Target, a cyanobacterial photolyase/cryptochrome alpha/beta domain-containing protein: MMNILWFRRDLRLNDNESVTLATANNACVLPCFIIDPWFYQQPDIGRARVRFLFESLENLDSNLRQRGSQLYLFEGNSVDLLQTLTRELLQQGIRPKLFFNRDVQVEYGIERDRTIIDFYRQLNLECHLGLSSFLQTEDCRDSWYGEYYTYQRQPLYQASTHINTPQMSLNLPQLTFDELKQKYSQFWQEDSKYFTGGESSAK

Starting design, a 77-residue minibinder: SRRLYVRYMRRAARLLRRYLRGPSEEPLEEMEETLEEIEEKAEEAEGKDKLYLESAVDTYESVIFFVENNLEERANQ

Here is the predicted structure of the unmutated complex.
Amino acid sequence: MMNILWFRRDLRLNDNESVTLATANNACVLPCFIIDPWFYQQPDIGRARVRFLFESLENLDSNLRQRGSQLYLFEGNSVDLLQTLTRELLQQGIRPKLFFNRDVQVEYGIERDRTIIDFYRQLNLECHLGLSSFLQTEDCRDSWYGEYYTYQRQPLYQASTHINTPQMSLNLPQLTFDELKQKYSQFWQEDSKYFTGGESSAK
Amino acid sequence: SRRLYVRYMRRAARLLRRYLRGPSEEPLEEMEETLEEIEEKAEEAEGKDKLYLESAVDTYESVIFFVENNLEERANQ
């Protein structure tokens, strides 16, 4: 059994429902993020926003490595990659479960998410959807999430401060962080012309 | 509408939270009843309203499947 932990927007290990559920009971976990080239080719994509994303991914990978795991970076279409990964695991005799958090804003990922959920259902495989983003502050007033972490998860989290990620050879388009930075180097360029007296001179 | 969708998703989140705090069949039964309600509305809906309701159906089906398997595993232990 393998828990595929698909990171999209919540690039953190703390206060993350899908991380909590996927790492419970020393389960085998494959943490991953999918870099879709279509998204980074959009003409209005902000350089600072992409750099922040890649730095967040590096930080997430570092936190995972501190727990005996790592972040797998794949490049390509999310549906194709998750379907290929799922089929490859099944061919190895491993039944995966998929974990990800649902987004409140559905316009940009609803069809992608539906396709993956339907694919898992057709294969009779579990798809676990993190739903905490739909709870309002009033709905969380009793602090059940905090109490759940304190009473139900603290002993498990000390035992699960180790994340069980088996070493795997995956036939997928995987990138290292060095390869990511090289391929998307336009987002790491600093514009030094703004630092040469620019603000003082412009006034 | 998007408002109805968010209300159904919030209900799913509350039911799943209730299950996790004390595993039992009652939250599952409420999820199943709500799924039937959503499916009826989705059959009559068109356009974006149908898309939102079908997304809620997908969510409820996934959560129900998780809870059913979890209940079965716990009964076998």

The site mixes greasy target residues, including Ile110, Leu129, Leu131 and Phe134, with charged ones such as Arg102, Arg114, Arg121 and Asp139. The binder meets it with its first and third helices.

Nothing here has been made or tested, and all structures and binding effects are computed. Each design applies two edits to the baseline, the best binder so far. Edited residues belong to the binder, and their contact partners to the target.

## Design 1: Leu20 and Arg21

Leu20 grazes the target's Leu21 and Tyr148, while Arg21 brushes Trp144 and Glu147. What do p.Leu20Gln and p.Arg21Tyr do?

Prediction: Binding is essentially unchanged, so the baseline stays. Both new side chains only skim the target near Tyr157, suggesting peripheral positions.

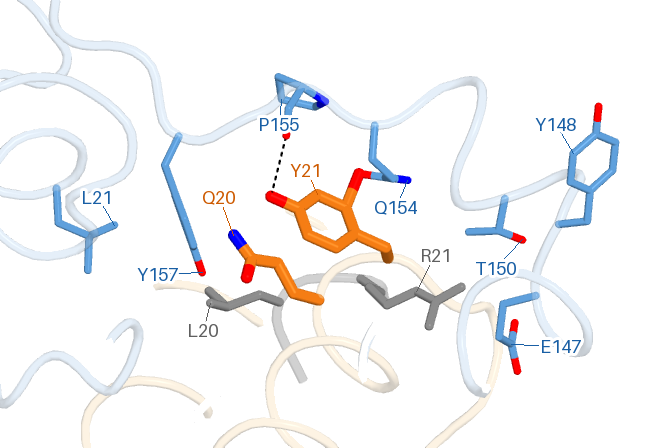
Edits p.Leu20Gln and p.Arg21Tyr near target Tyr148 and Tyr157, with old side chains gray, new ones orange and target residues blue. Only one of the repeated predictions is pictured each time, with dashes for its possible hydrogen bonds; the text goes by what most predictions agree on, which may be fewer bonds.

## Design 2: Tyr5 and Asp58

Tyr5 rests against Val106 and Phe134. Asp58 touches Ile117 and forms salt bridges with Arg114 and Arg121. How do p.Tyr5Leu and p.Asp58Trp fare?

Prediction: Binding is sharply reduced, with no reliable placement of the binder. Replacing an acid between two arginines with a bulky neutral ring is a plausible cause, though the lost tyrosine may contribute.

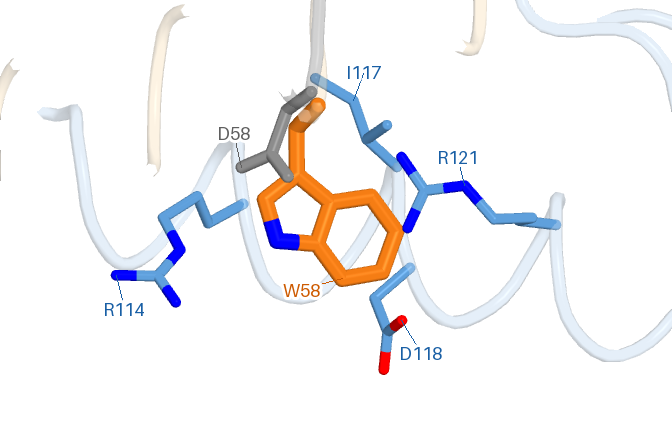
Edit p.Asp58Trp, overlaid on the baseline pose, near target Arg114, Ile117 and Arg121.

## Design 3: Tyr52 and Thr59

Tyr52 leans on Val106. Thr59 hydrogen-bonds to Arg102 and nestles against Leu129 and Leu131. What follows from p.Tyr52Leu and p.Thr59Asn?

Prediction: The effect is negative. The binder shifts, Leu52 meets Val104, and Asn59 keeps only Leu129. Threonine's combination of hydroxyl and methyl probably suits this partly polar, partly greasy spot better than an amide.

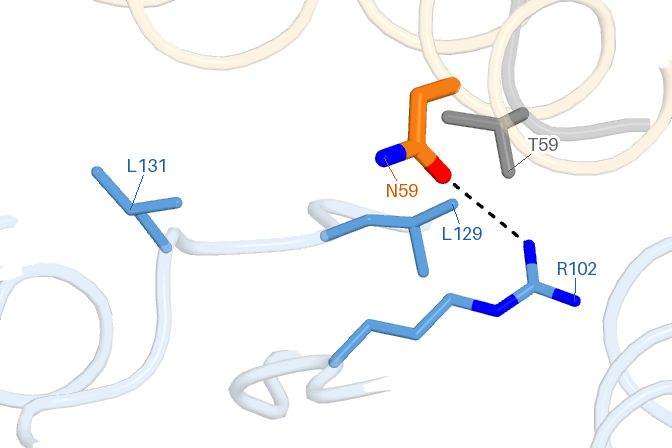
Edit p.Thr59Asn beside target Arg102, Leu129 and Leu131.

## Design 4: Arg17 and Leu51

Arg17 lightly touches Leu135 and Cys140, and Leu51 sits against Ile110. What happens with p.Arg17Tyr and p.Leu51Tyr?

Prediction: The effect is strongly negative, leaving no trustworthy pose. Tyrosine may fit poorly against Ile110, but either edit could be responsible.

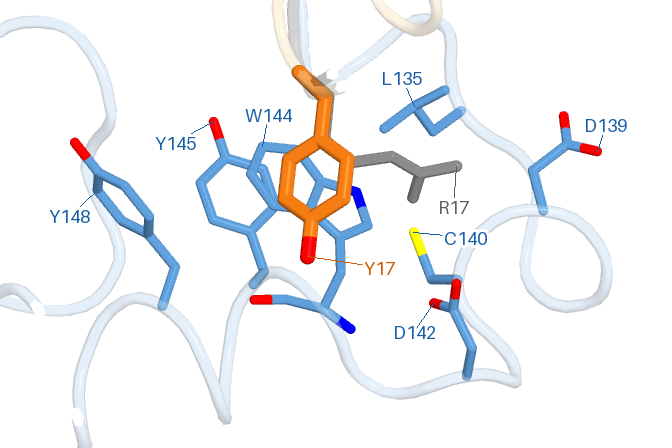
Edit p.Arg17Tyr, overlaid on the baseline pose, near target Leu135, Cys140 and Trp144.

## Design 5: Met9 and Arg17

Met9 lies against Arg102 and Phe134, while Arg17 skims Leu135 and Cys140. How does p.Met9Ile with p.Arg17Met compare?

Prediction: Binding is greatly reduced, and the docking becomes uncertain. Isoleucine branches close to the backbone and may fit less easily than flexible methionine, though its effect is not isolated.

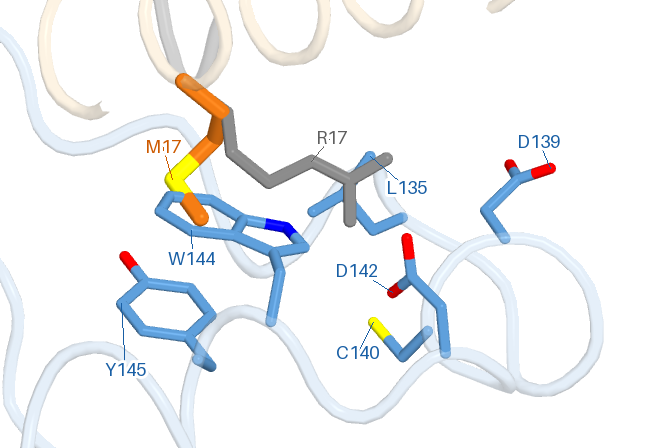
Edit p.Arg17Met, overlaid on the baseline pose, near target Leu135, Asp139 and Cys140.

## Design 6: Arg17 and Tyr52

Arg17 has only glancing contacts, and Tyr52 touches Val106. What do p.Arg17Gln and p.Tyr52Val bring?

Prediction: Binding is about the same, and neither edit is kept. Gln17 brushes Leu135, Asp139 and Arg153, while Val52 just reaches Ile110. Neither original side chain seems essential here.

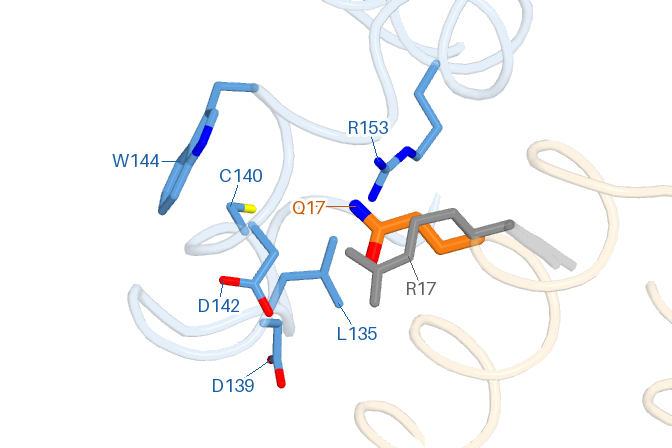
Edit p.Arg17Gln near target Leu135, Asp139 and Arg153.

## Design 7: Arg14 and Glu61

Arg14 forms a salt bridge with Asp139, as Glu61 does with Arg121. What is the effect of p.Arg14Ser and p.Glu61Tyr?

Prediction: Binding is largely unchanged, and the baseline stands. Both bridges disappear, although Tyr61 still lies along Arg121. These charge pairs may add little, as is common when water competes for them.

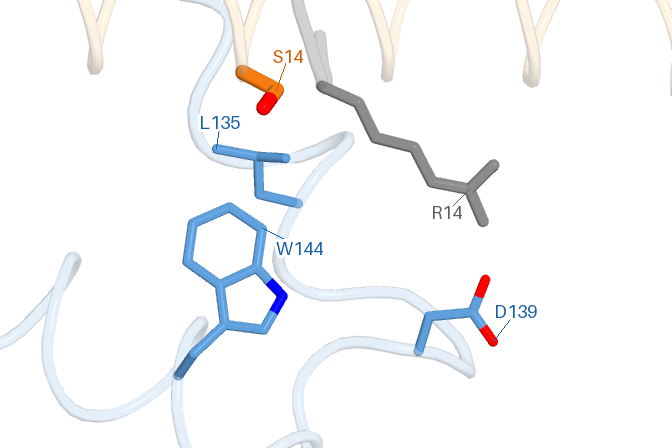
Edit p.Arg14Ser near target Leu135, Asp139 and Trp144.

## Design 8: Arg10 and Ser55

Arg10 touches Gln136 and pairs with Asp139. Ser55 hydrogen-bonds to Arg102 and contacts Ile110. Where do p.Arg10Ser and p.Ser55Tyr lead?

Prediction: Binding is reduced. Ser10 loses the salt bridge, while Tyr55 hydrogen-bonds to Arg102 and Asp113 in a shifted pose. The large ring may gain its contacts by displacing the helix.

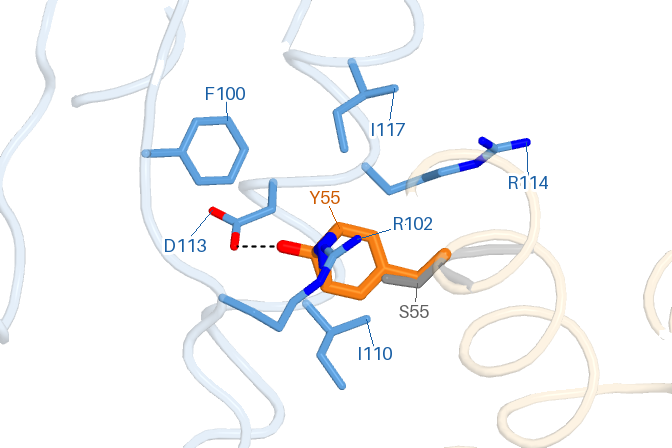
Edit p.Ser55Tyr near target Arg102, Ile110 and Asp113, with the old binder overlaid on the new pose.

## Design 9: Phe66 and Asn69

Phe66 rests on His128, and Asn69 hydrogen-bonds to Glu126. How do p.Phe66Leu and p.Asn69Met turn out?

Prediction: The effect is negative. The binder moves, Leu66 leaves His128, and Met69 finds no lasting partner. The ring and amide may help position this end of the third helix.

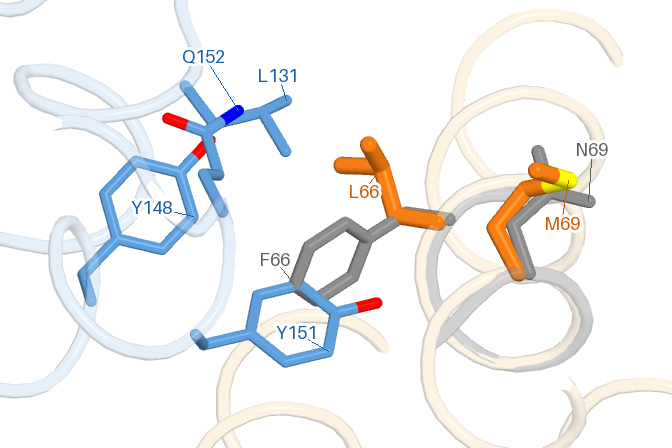
Edits p.Phe66Leu and p.Asn69Met near target Leu131, Tyr148 and Gln152, with the old binder overlaid on the new pose.

## Design 10: Arg21 and Thr59

Arg21 grazes Trp144 and Glu147, while Thr59 sits among Arg102, Leu129 and Leu131. What comes of p.Arg21Ile and p.Thr59Trp?

Prediction: Binding is heavily reduced, and no dependable pose emerges. Since position 21 tolerates tyrosine in design 1, suspicion falls on tryptophan crowding the threonine's niche.

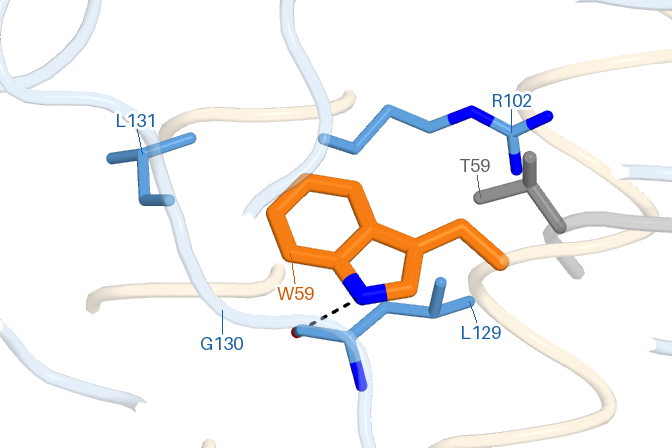
Edit p.Thr59Trp beside target Arg102, Leu129 and Leu131.

## Design 11: Arg10 and Ser55

Arg10 pairs with Asp139, and Ser55 meets Arg102 and Ile110. What if p.Arg10Ser comes with p.Ser55Met?

Prediction: The effect is severely negative, with the binder's position unresolved. Only residue 55 differs from design 8, so methionine fares worse than tyrosine in this background, perhaps because it adds bulk without a hydroxyl for hydrogen bonding.

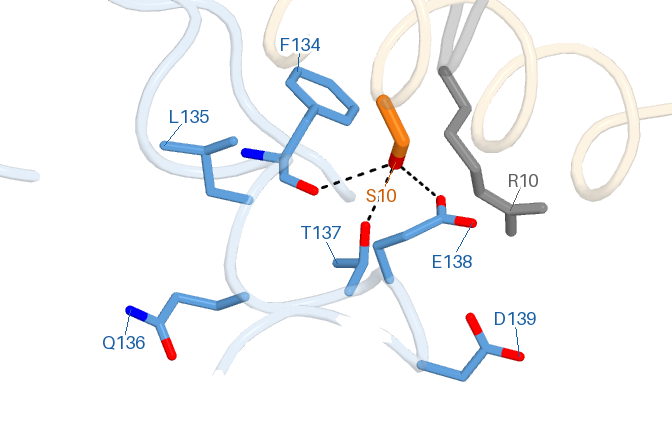
Edit p.Arg10Ser near target Gln136, Glu138 and Asp139.

## Design 12: Ala13 and Phe66

Ala13 tucks against Leu131 and Leu135, and Phe66 contacts His128. What do p.Ala13Ile and p.Phe66Ala change?

Prediction: Binding is drastically reduced, without a credible docked arrangement. Isoleucine may overfill a close contact, losing the ring may leave a gap, or both.

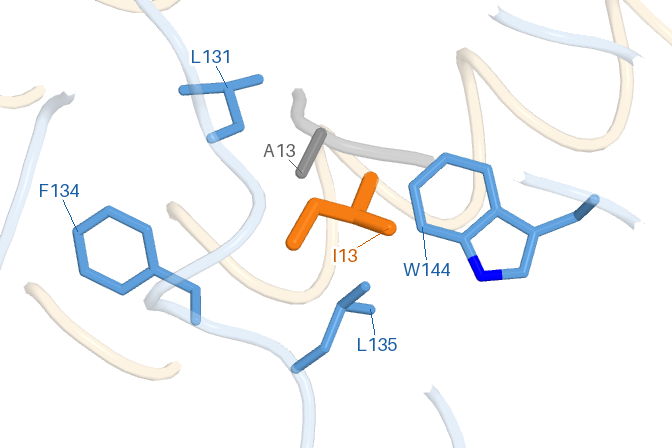
Edit p.Ala13Ile near target Leu131, Phe134 and Leu135.

## Design 13: Ala13 and Glu61

Ala13 sits by Leu131 and Leu135, while Glu61 pairs with Arg121. How does the binder respond to p.Ala13Pro and p.Glu61Lys?

Prediction: Binding is reduced. In a shifted pose, Pro13 meets Phe134 and Lys61 has no stable contact. Proline may distort the helix, and lysine may be repelled by Arg121, unlike design 7's neutral tyrosine.

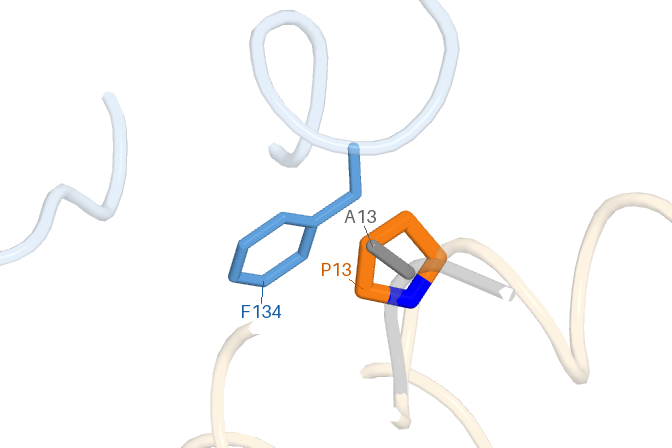
Edit p.Ala13Pro beside target Phe134, with the old binder overlaid on the new pose.

## Design 14: Leu16 and Ser55

Leu16 just brushes the target's Glu17. Ser55 hydrogen-bonds to Arg102 and touches Ile110. What results from p.Leu16Lys and p.Ser55Ala?

Prediction: Binding is improved, and both edits enter the baseline. Lys16 forms a salt bridge with Glu17 and a hydrogen bond to the Leu129 backbone. Ala55, small and helix-friendly, keeps the Ile110 contact and bonds to Arg102 through its own backbone. The new charge pair is a likely contributor, but neither edit is tried alone.

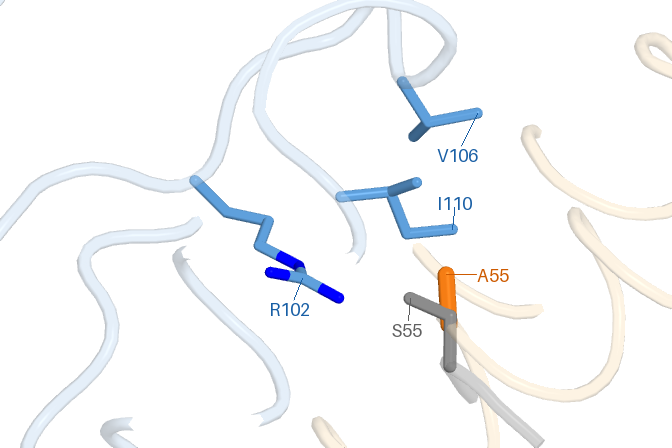
Edit p.Ser55Ala near target Arg102, Val106 and Ile110.

## Design 15: Lys16 and Ser62

Lys16 engages Glu17 and the Leu129 backbone, while Ser62 lies against Leu129. What about p.Lys16Arg and p.Ser62Asp?

Prediction: The effect is negative. Arg16 preserves lysine's bonds and adds contact with Leu131, but elsewhere the binder's Arg10 loses its bridge to Asp139 and Phe66 leaves His128. Asp62 still touches Leu129, and placing a charge against that greasy residue may be the cost.

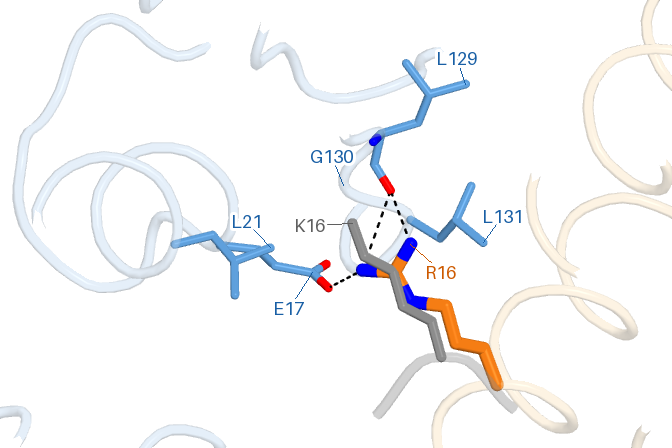
Edit p.Lys16Arg near target Glu17, Leu129 and Leu131.

## Design 16: Arg14 and Lys16

In this baseline, Arg14 rests against Asp139, and Lys16 bonds to Glu17 and Leu129. How do p.Arg14Val and p.Lys16Asn perform?

Prediction: Binding is greatly reduced. The binder shifts, both new residues make only faint contact, and its Arg10 loses bridges to Glu138 and Asp139. Because position 14 tolerates serine in design 7, the short, uncharged Asn16 is the likelier cause, although valine is also a poor helix former.

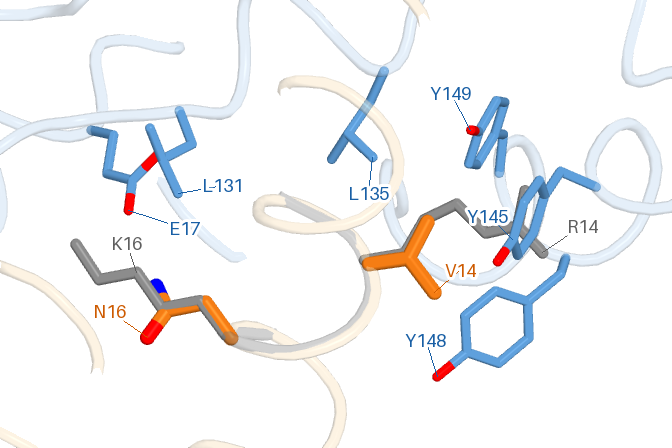
Edits p.Arg14Val and p.Lys16Asn near target Glu17, Leu131 and Leu135, with the old binder overlaid on the new pose.

## Design 17: Met9 and Glu68

Met9 contacts Arg102 and Phe134, while Glu68 has no consistent partner. What do p.Met9Glu and p.Glu68Arg produce?

Prediction: The effect is positive, and both edits are kept. In a shifted pose, Glu9 lies against Leu131 and hydrogen-bonds to Ser132 and Ser133, including the latter's backbone. The binder's Arg2 gains a bond to Gln105, while its Arg10 loses Gln136 and Glu138. Arg68 stays unengaged, so the gain probably comes from glutamate accepting hydrogen bonds that a greasy side chain cannot match.

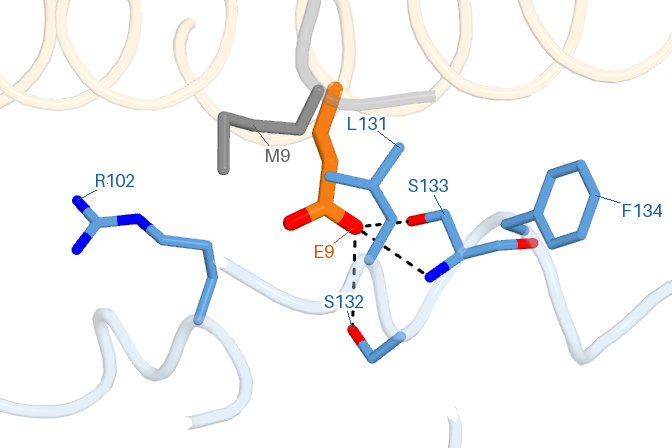
Edit p.Met9Glu near target Leu131, Ser132 and Ser133.

## What this target wants

Design 17 is the best overall, with a confidently modelled interface and predicted binding greatly improved over the start. It carries p.Met9Glu, p.Leu16Lys, p.Ser55Ala and p.Glu68Arg.

Final sequence: SRRLYVRYERRAARLKRRYLRGPSEEPLEEMEETLEEIEEKAEEAEGKDKLYLEAAVDTYESVIFFVRNNLEERANQ

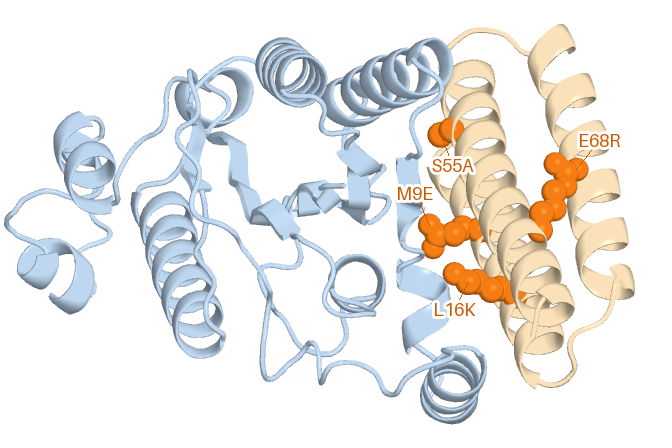
The final complex, with the target pale blue, the binder pale orange and side chains that differ from the start as orange spheres.

Because the edits come in pairs, preferences at single positions are inferences. On the binder's first helix, the predictions favor glutamate at 9 for the target's Ser132 and Ser133, a small alanine at 13 beside Phe134, and lysine at 16 opposite Glu17.

On the third helix, they favor leucine at 51 against Ile110, a small residue at 55, aspartate at 58 between Arg114 and Arg121, and threonine at 59 for Arg102. A neutral serine at 62 suits Leu129, and keeping Phe66 and Asn69 looks prudent.

The predictions argue against bulk at binder positions 13, 55, 58 and 59, proline in the first helix, a positive charge facing the target's Arg121, and an acid against its Leu129.